# Minibinder design against a Dickeya N-acetyltransferase

A phenylalanine on a helix of the target, an N-acetyltransferase from Dickeya, marks the centre of this binding site, with a loop and several charged side chains around it. The binder is a helical miniprotein of 65 residues. All structures and outcomes here are computed, and none has been checked by experiment.

Target sequence: MFSIREIQPADSEQVIALHFAGLRESGSLSPDTSLDADLYAIAEHYPQHRARFLVAVTTEAEPEYVIGMGAIRLLSDSVCEIKRMRVAAGFRQGGIAQAILDQLFAFAQSIDGVRSMILDTAEAQTAAQRLYEKNGFVLDSRKDIGGIASLIYKKTLR

Starting binder: QEKYFLIRMLFLLKIWEKKGKKKSAALAIVRALGDSDAFNIYNESGNDKEVYKKLIKFLEKEIKQ

Backbone model:
Amino acid sequence: MFSIREIQPADSEQVIALHFAGLRESGSLSPDTSLDADLYAIAEHYPQHRARFLVAVTTEAEPEYVIGMGAIRLLSDSVCEIKRMRVAAGFRQGGIAQAILDQLFAFAQSIDGVRSMILDTAEAQTAAQRLYEKNGFVLDSRKDIGGIASLIYKKTLR
Amino acid sequence: QEKYFLIRMLFLLKIWEKKGKKKSAALAIVRALGDSDAFNIYNESGNDKEVYKKLIKFLEKEIKQ
């Protein structure tokens, strides 16, 4: 069992570690450390009037811990960006990623003027690609991001 | 890729040690490493400073291999 809530300062270490463990697993870790800057200053990069950073936490227990995450923020008046989508190994296929994504969609839909959502994901992260395609994201382009072959996906909100 | 991961974990431990983070914060790194020696260090260390010092030394050795 899990619950989804907004990130709190005490979650920072677990969020950072979850991020890098996921990149290790998929072989997507870039030598460019500037790509991680948002994780060291989450309140600055995800201010609540223009963004949401969500965590999924275990409800069963002691100690409660972070098993998933995902964030969204405005890039412009009309475009949101999804970032930092991750579910811990061993907790996948339980609907956590979809549940987080649904709440990120609700955020985007609540803001007048937002027309689309964009994200990037590594080519190596095939499960993430399937999740996004299932949710109406369409492959837009390919890019090298920090030396990692990556895919850009877009979704129209209409 | 493994060396990039270990270097990132080492940097995190050094930053958190400098900021005075508790032993419990280091558990996030220990879980991400998934290494029995790292778990043993965590479980056997009695205080915040000891856990960080020993985990840093452990990772420095692993990176040089």
């Amino acid at each position: 069992m899990f619950s989804i809530r907004e990130i709190q300062p005490a979650d920072s270490e677990q969020v950072i570690a979850l991020h890098f463990a996921g990149l290790r697993e998929s072989g997507s870790l870039s030598p460019d450390t500037s790509l991680d800057a948002d994780l060291y200053a989450i309140a600055e990069h995800y201010p609540q009037h223009r963004a949401r950073f969500l965590v999924a936490v275990t409800t069963e227990a002691e100690p409660e811990y972070v098993i998933g995450m995902g964030a969204i923020r405005l890039l412009s008046d009309s475009v949101c960006e999804i970032k930092r989508m991750r579910v811990a190994a061993g907790f996948r296929q339980g609907g956590i990623a979809q549940a987080i994504l649904d709440q990120l969609f609700a955020f985007a839909q609540s803001i007048d003027g937002v027309r689309s959502m964009i994200l990037d994901t590594a080519e190596a992260q095939t499960a993430a690609q399937r999740l996004y395609e299932k949710n109406g994201f369409v492959l837009d382009s390919r890019k090298d991001i920090g030396g990692i072959a990556s895919l850009i996906y877009k979704k129209t909100l209409r | 890729q493994e060396k990039y991961f270990l270097i990132r974990m080492l940097f995190l431990l050094k930053i958190w040690e400098k900021k005075g983070k508790k032993k419990s914060a280091a558990l996030a790194i220990v879980r991400a490493l998934g290494d029995s020696d790292a778990f043993n260090i965590y479980n056997e260390s009695g205080n915040d400073k000891e856990v960080y010092k020993k985990l840093i030394k452990f990772l420095e050795k692993e990176i040089k291999q």

At the start, the binder's first helix lays Phe5, Arg8, Met9 and Leu12 against that phenylalanine, target Phe20. Its second helix meets target Glu13, Gln14 and Arg24. Each round makes one or more swaps in the template, meaning the best binder so far, and is judged against it.

Round 1. Glu2→Pro + Arg8→Leu + Trp16→Tyr is predicted to be strongly deleterious. In the template, Glu2 and Arg8 form salt bridges with target Arg24 and Asp36 respectively, while Trp16 rests on target Glu13. The variant cannot be placed reliably on the target. Removing both bridging charges is a plausible cause, though the three swaps cannot be separated.

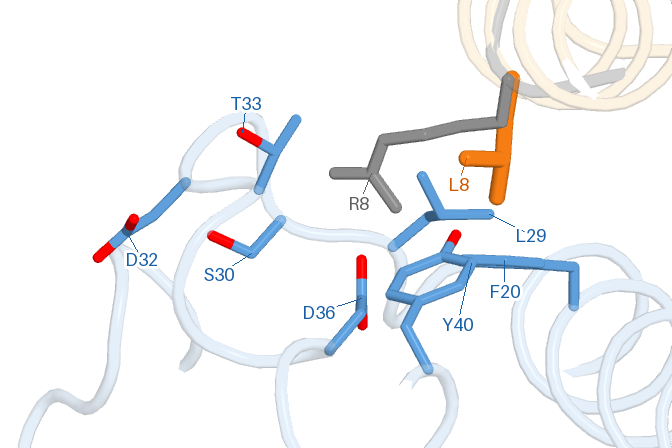
Arg8→Leu, overlaid on the template's pose, with the old side chain gray, the new one orange and target residues including Phe20, Leu29 and Asp36 blue. These views use one predicted model apiece and draw its polar contacts as dashes; the text follows the consensus of the predictions, so the two can differ.

Round 2. Trp16→Phe alone is predicted to be strongly deleterious. Either ring, late in the first helix, lies against target Glu13. Binder Leu12 loses target Phe20, while binder Ile15 reaches target Tyr40 and binder Gln1 gains a hydrogen bond. These modest changes do not readily explain so large a drop.

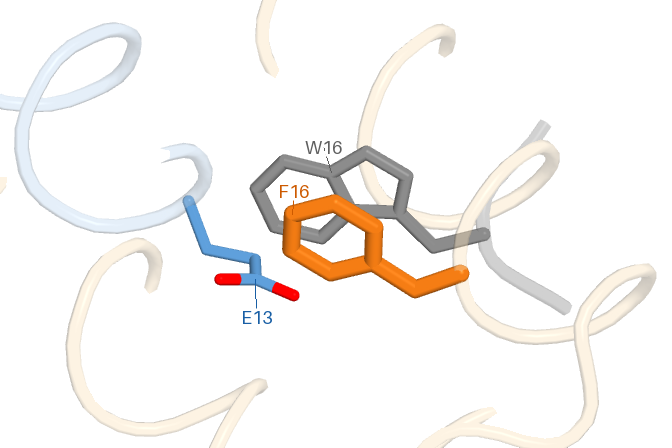
Trp16→Phe beside target Glu13.

Round 3. For Met9→Tyr + Leu12→Tyr + Lys21→Arg, the predicted effect is severely deleterious. The template's Met9 and Leu12 both cover target Phe20, the leucine also touching target Ile16 and Tyr40, and its Lys21 pairs with target Glu13. No dependable binding arrangement emerges for the variant. Two bulky, partly polar rings may crowd a surface that slimmer aliphatic chains fit.

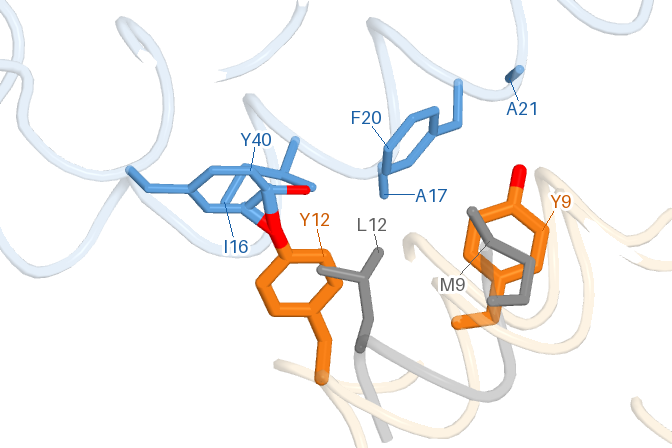
Leu12→Tyr + Met9→Tyr near target Ile16, Ala17, Phe20 and Tyr40.

Round 4. Ala25→Asn + Leu33→Glu, both in the second helix, is predicted to be strongly deleterious. Asn25 adds a hydrogen bond to target Glu13, and Glu33 keeps the backbone hydrogen bond to target Arg24. Farther away, binder Gln1 stops packing against the target loop and binder Arg8 leaves target Phe20, although new contacts form with target Leu23 and Ser30. An extra hydrogen bond evidently does not guarantee a better interface.

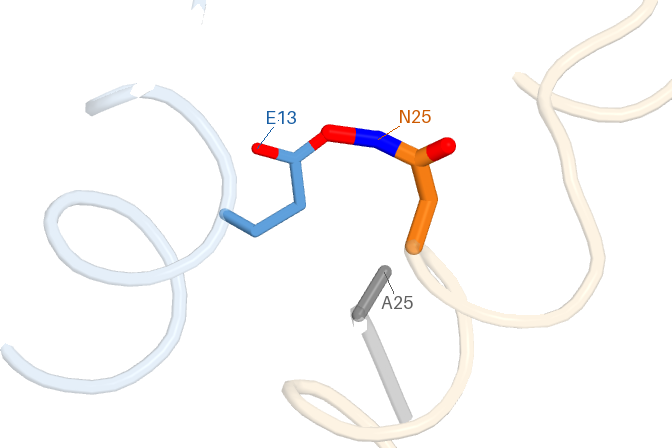
Ala25→Asn beside target Glu13.

Round 5. Ala25→His + Ala28→Tyr + Leu33→Asp is predicted to be highly deleterious. The template's two alanines sit against target Glu13, with Ala28 also meeting target Gln14, and its Leu33 backbone bonds to target Arg24. The variant's placement is uncertain. Large rings replacing methyl groups could hold the second helix away from the target.

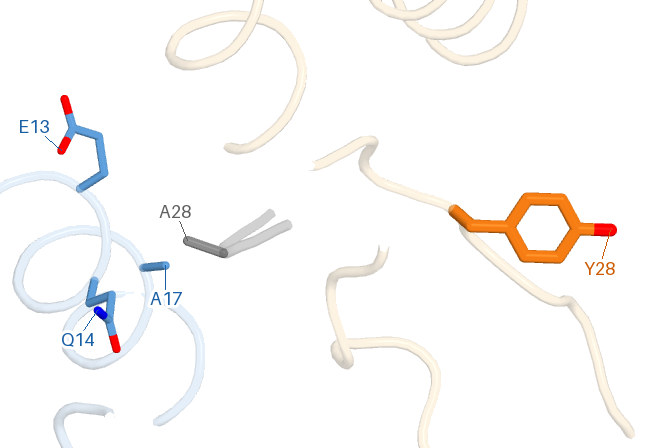
Ala28→Tyr, overlaid on the template's pose, near target Glu13, Gln14 and Ala17.

Round 6. The prediction for Gln1→Ser + Arg8→Trp is strongly deleterious. Gln1 hydrogen-bonds to the backbone of target Gly27 and Leu29, whereas the shorter serine only grazes Leu29. Trp8 still covers target Phe20 and reaches Thr33, but gives up the arginine's salt bridge to target Asp36 and hydrogen bond to the Ser30 backbone. Aromatic packing seems a poor substitute for these polar links.

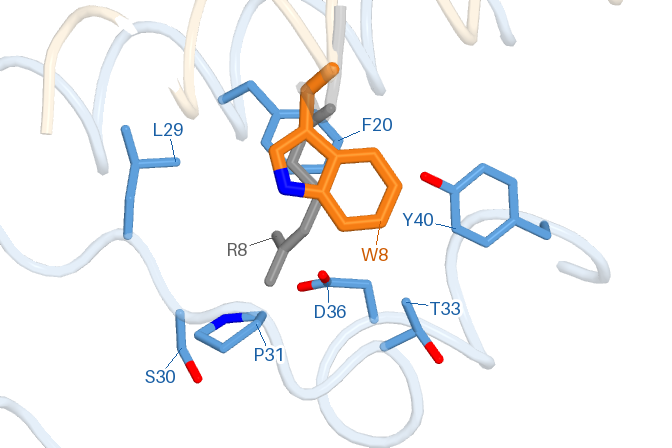
Arg8→Trp among target Phe20, Ser30, Thr33 and Asp36.

Round 7. Phe5→His is predicted to be deleterious. The phenylalanine nestles among target Phe20, Arg24 and Leu29, while histidine keeps only Arg24 and picks up Leu23. Binder Gln1 also loses its hydrogen bonds to the target loop, although binder Tyr4 and Arg8 gain contacts there. A smaller, more polar ring probably suits this largely hydrophobic patch less well.

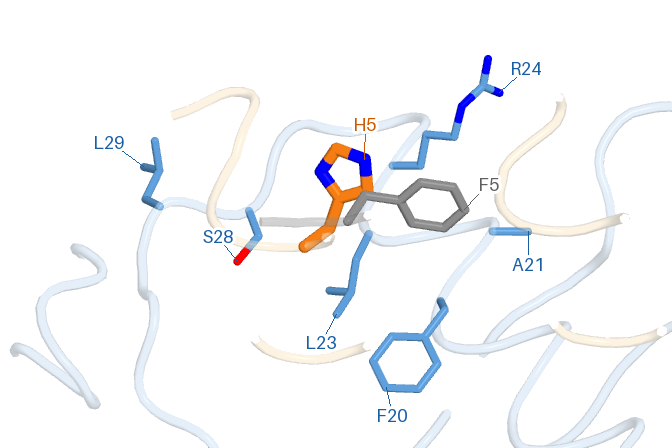
Phe5→His among target Phe20, Leu23, Arg24 and Leu29.

Round 8. On its own, Arg8→Tyr is predicted to be strongly deleterious. Arginine lays its long stem along target Phe20 and Leu29, bonds to the Ser30 backbone and offers its charge to Asp36. With tyrosine, no convincing complex is obtained. This single swap suggests that the position needs a positive charge, a flexible chain, or both.

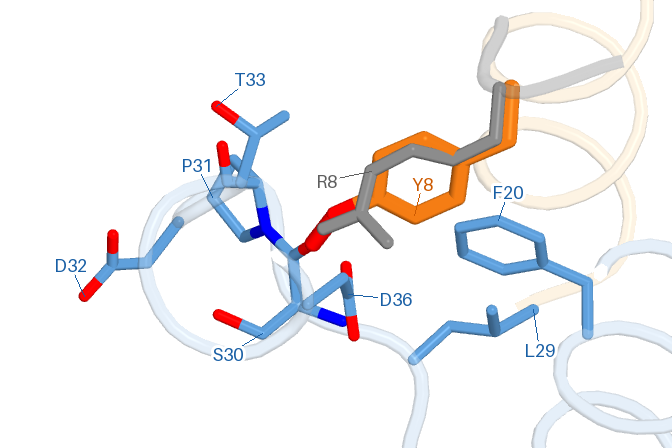
Arg8→Tyr near target Phe20, Leu29, Ser30 and Asp36.

Round 9. Gln1→Tyr + Leu12→Ile + Leu33→Tyr is predicted to be severely deleterious. Tyr1 touches target Leu29 without the glutamine's hydrogen bonds, Ile12 no longer reaches target Ile16, and Tyr33 adds packing against target Arg24. The whole binder also shifts on the target, making the loss hard to assign to one swap.

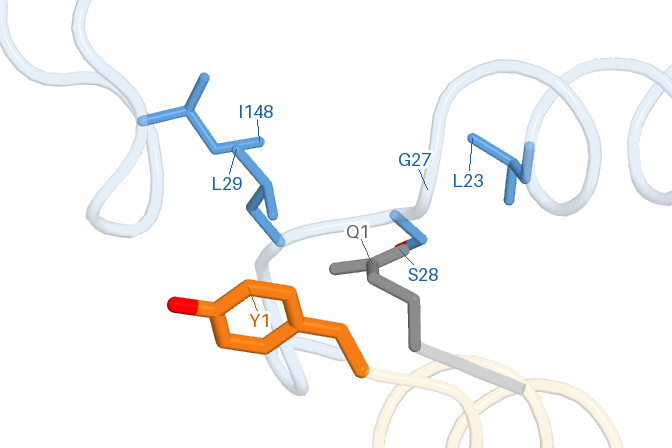
Gln1→Tyr by target Gly27, Ser28 and Leu29.

Round 10. Arg8→Lys + Leu27→Lys is predicted to be beneficial, and the variant becomes the template. Lys8 retains the salt bridge to target Asp36 and the contact with Phe20, though not the arginine's hold on target Leu29 and Ser30. That fits a need for a flexible, positive side chain. Binder position 27, in the second helix, has no lasting target contact before or after, and either swap could account for the gain.

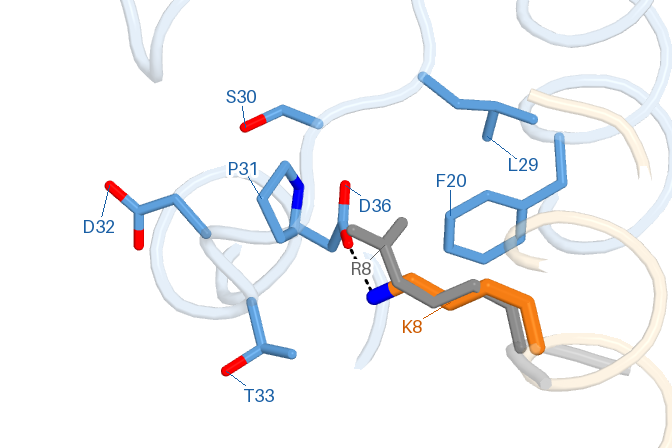
Arg8→Lys near target Phe20, Leu29 and Asp36.

Round 11. Tyr4→Ile is predicted to be beneficial and is carried forward. Tyrosine only brushes target Leu29 and Pro31, whereas isoleucine packs against both. Binder Gln1 gains hydrogen bonds to the backbone of target Gly27 and Ser28, and binder Lys8 reaches target Leu29, although binder Leu33 loses its bond to target Arg24. The compact, branched side chain may let the first helix settle against the loop.

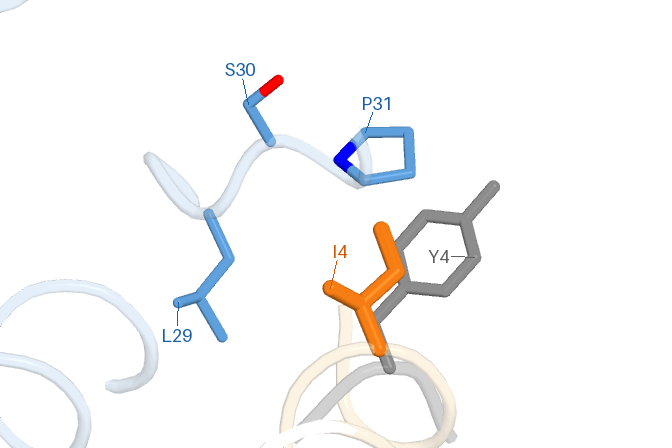
Tyr4→Ile beside target Leu29, Ser30 and Pro31.

Round 12. Together, Trp16→Phe + Ala25→Gly + Leu33→Met are predicted to be strongly deleterious. Phe16 stays on target Glu13, Gly25 nearly loses that residue, and Met33 restores the backbone bond to target Arg24. Binder Leu12 again parts from target Phe20. Glycine may weaken the second helix, but round 2 shows that Trp16→Phe could also be responsible.

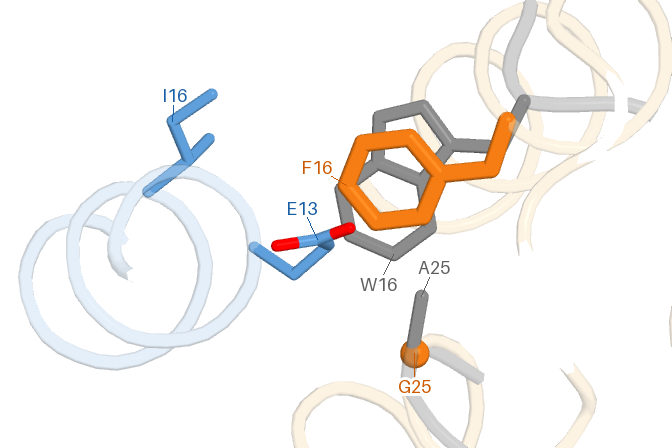
Trp16→Phe + Ala25→Gly near target Glu13 and Ile16.

Round 13. Phe5→Ala + Ala32→Val is predicted to be highly deleterious. The template's Phe5 contacts target Phe20, Ala21, Arg24 and Leu29, while its Ala32 sits on target Ala17 and bonds through its backbone to target Arg24. The variant has no trustworthy placement. Removing the ring presumably leaves a hollow, and valine may be too large for the alanine's space.

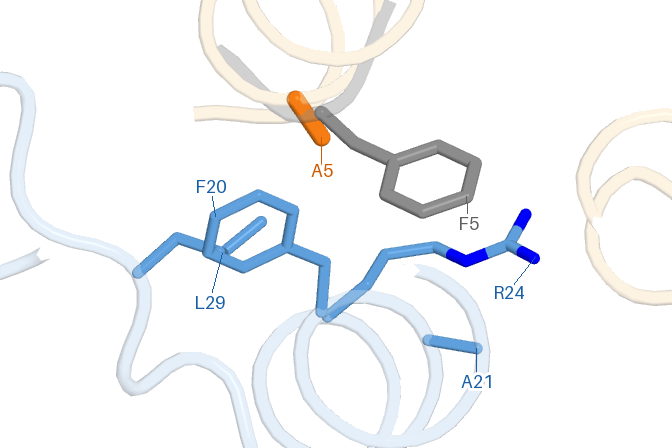
Phe5→Ala, overlaid on the template's pose, among target Phe20, Ala21, Arg24 and Leu29.

Round 14. Lys22→Ile is predicted to be beneficial and enters the template. Neither side chain, early in the second helix, keeps contact with the target. Elsewhere, binder Met9, Leu12 and Trp16 gain target Ala17, Glu13 and Ser12 respectively. Binder Lys21 and Ala25 lose their hold on target Glu13, and binder Leu12 leaves target Phe20, so that last contact is apparently dispensable. The benefit seems indirect, perhaps arising from how the helices sit together.

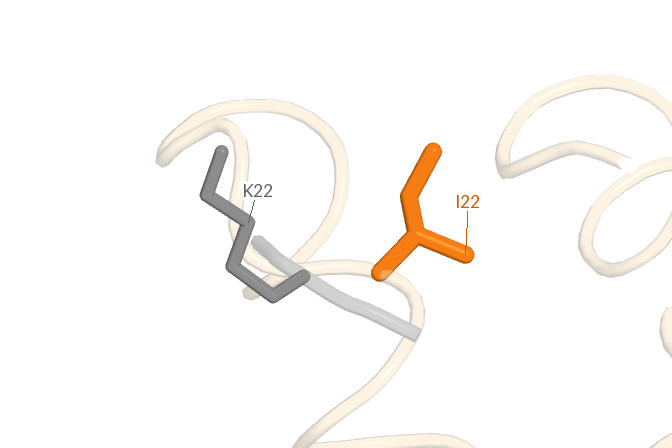
Lys22→Ile, with no target residue near enough to be drawn.

Round 15. Ile15→Val + Trp16→Phe + Ser36→Glu is predicted to be beneficial, and all three swaps are kept. Val15 still touches target Tyr40, though binder Leu12 stops packing there. Phe16 preserves the tryptophan's packing on target Ser12, Glu13, Ile16 and Tyr40 but lacks its hydrogen bond to Glu13. Glu36, in the binder's third helix, makes no persistent contact. The contrast with rounds 2 and 12 may reflect the ring's broader seat in this template, or the companion swaps may offset its cost.

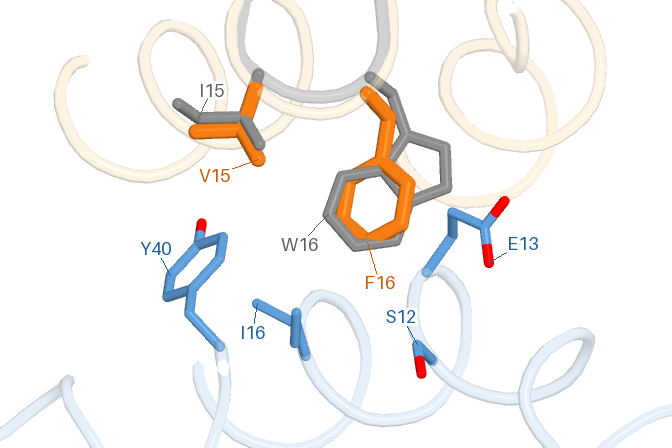
Trp16→Phe + Ile15→Val near target Ser12, Glu13, Ile16 and Tyr40.

Round 16. Ala25→His is predicted to be strongly deleterious. Where alanine hardly reaches target Glu13, histidine packs against it and forms a hydrogen bond, and binder Lys21 regains its salt bridge there. At the other end, binder Gln1 loses its bonds to target Gly27 and Ser28, and binder Ile4 leaves target Leu29. As may happen in round 4, a larger side chain here could tip the binder's N-terminus away from the loop.

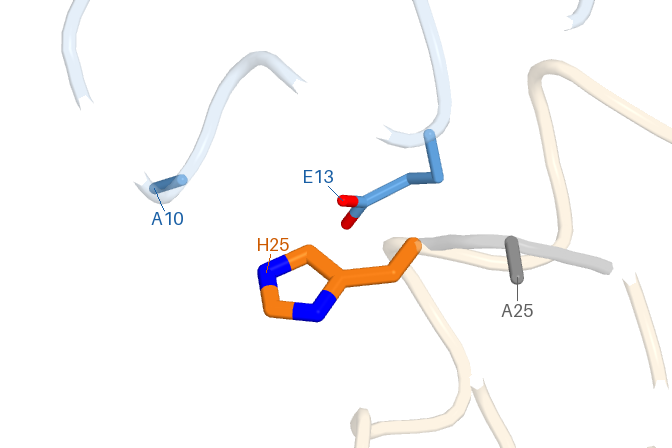
Ala25→His near target Ala10 and Glu13, with the template overlaid on the variant's pose.

The best design overall is the template from round 15, predicted to be far better than the start and modelled with a confident interface. It carries Tyr4→Ile + Arg8→Lys + Ile15→Val + Trp16→Phe + Lys22→Ile + Leu27→Lys + Ser36→Glu.

Final binder: QEKIFLIKMLFLLKVFEKKGKIKSAAKAIVRALGDEDAFNIYNESGNDKEVYKKLIKFLEKEIKQ

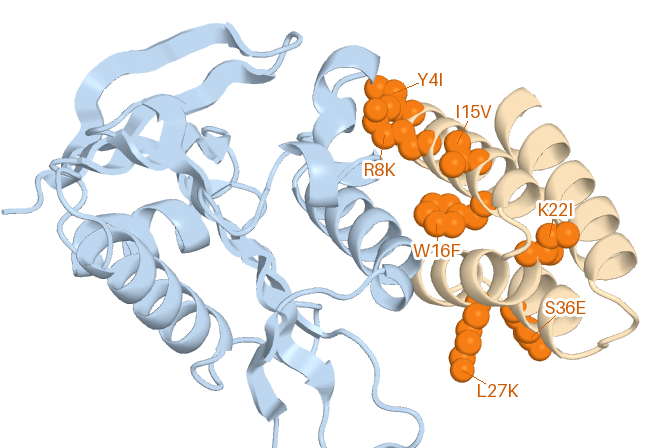
The final complex, with the target pale blue, the binder pale orange and the side chains that differ from the start as orange spheres.

Against this target, the predictions favor a first helix that covers target Phe20 while holding the neighbouring loop. The clearest preferences are phenylalanine at binder position 5, lysine or arginine at 8 to pair with target Asp36, and isoleucine at 4 against target Leu29 and Pro31. Binder Gln1 bonds to the loop backbone, Glu2 pairs with target Arg24, and binder Met9 and Leu12 supply aliphatic packing, although these four are only tested in combination. An aromatic ring at binder position 16 meets target Ile16 and Tyr40, with the choice of ring depending on the surrounding sequence.

On the binder's second helix, the predictions favor isoleucine at 22 and alanine at 25, with weaker evidence for keeping alanine at 28 and 32. They disfavor uncharged residues at 8, smaller or more polar ones at 5, and added bulk facing target Glu13, even when it brings a new hydrogen bond.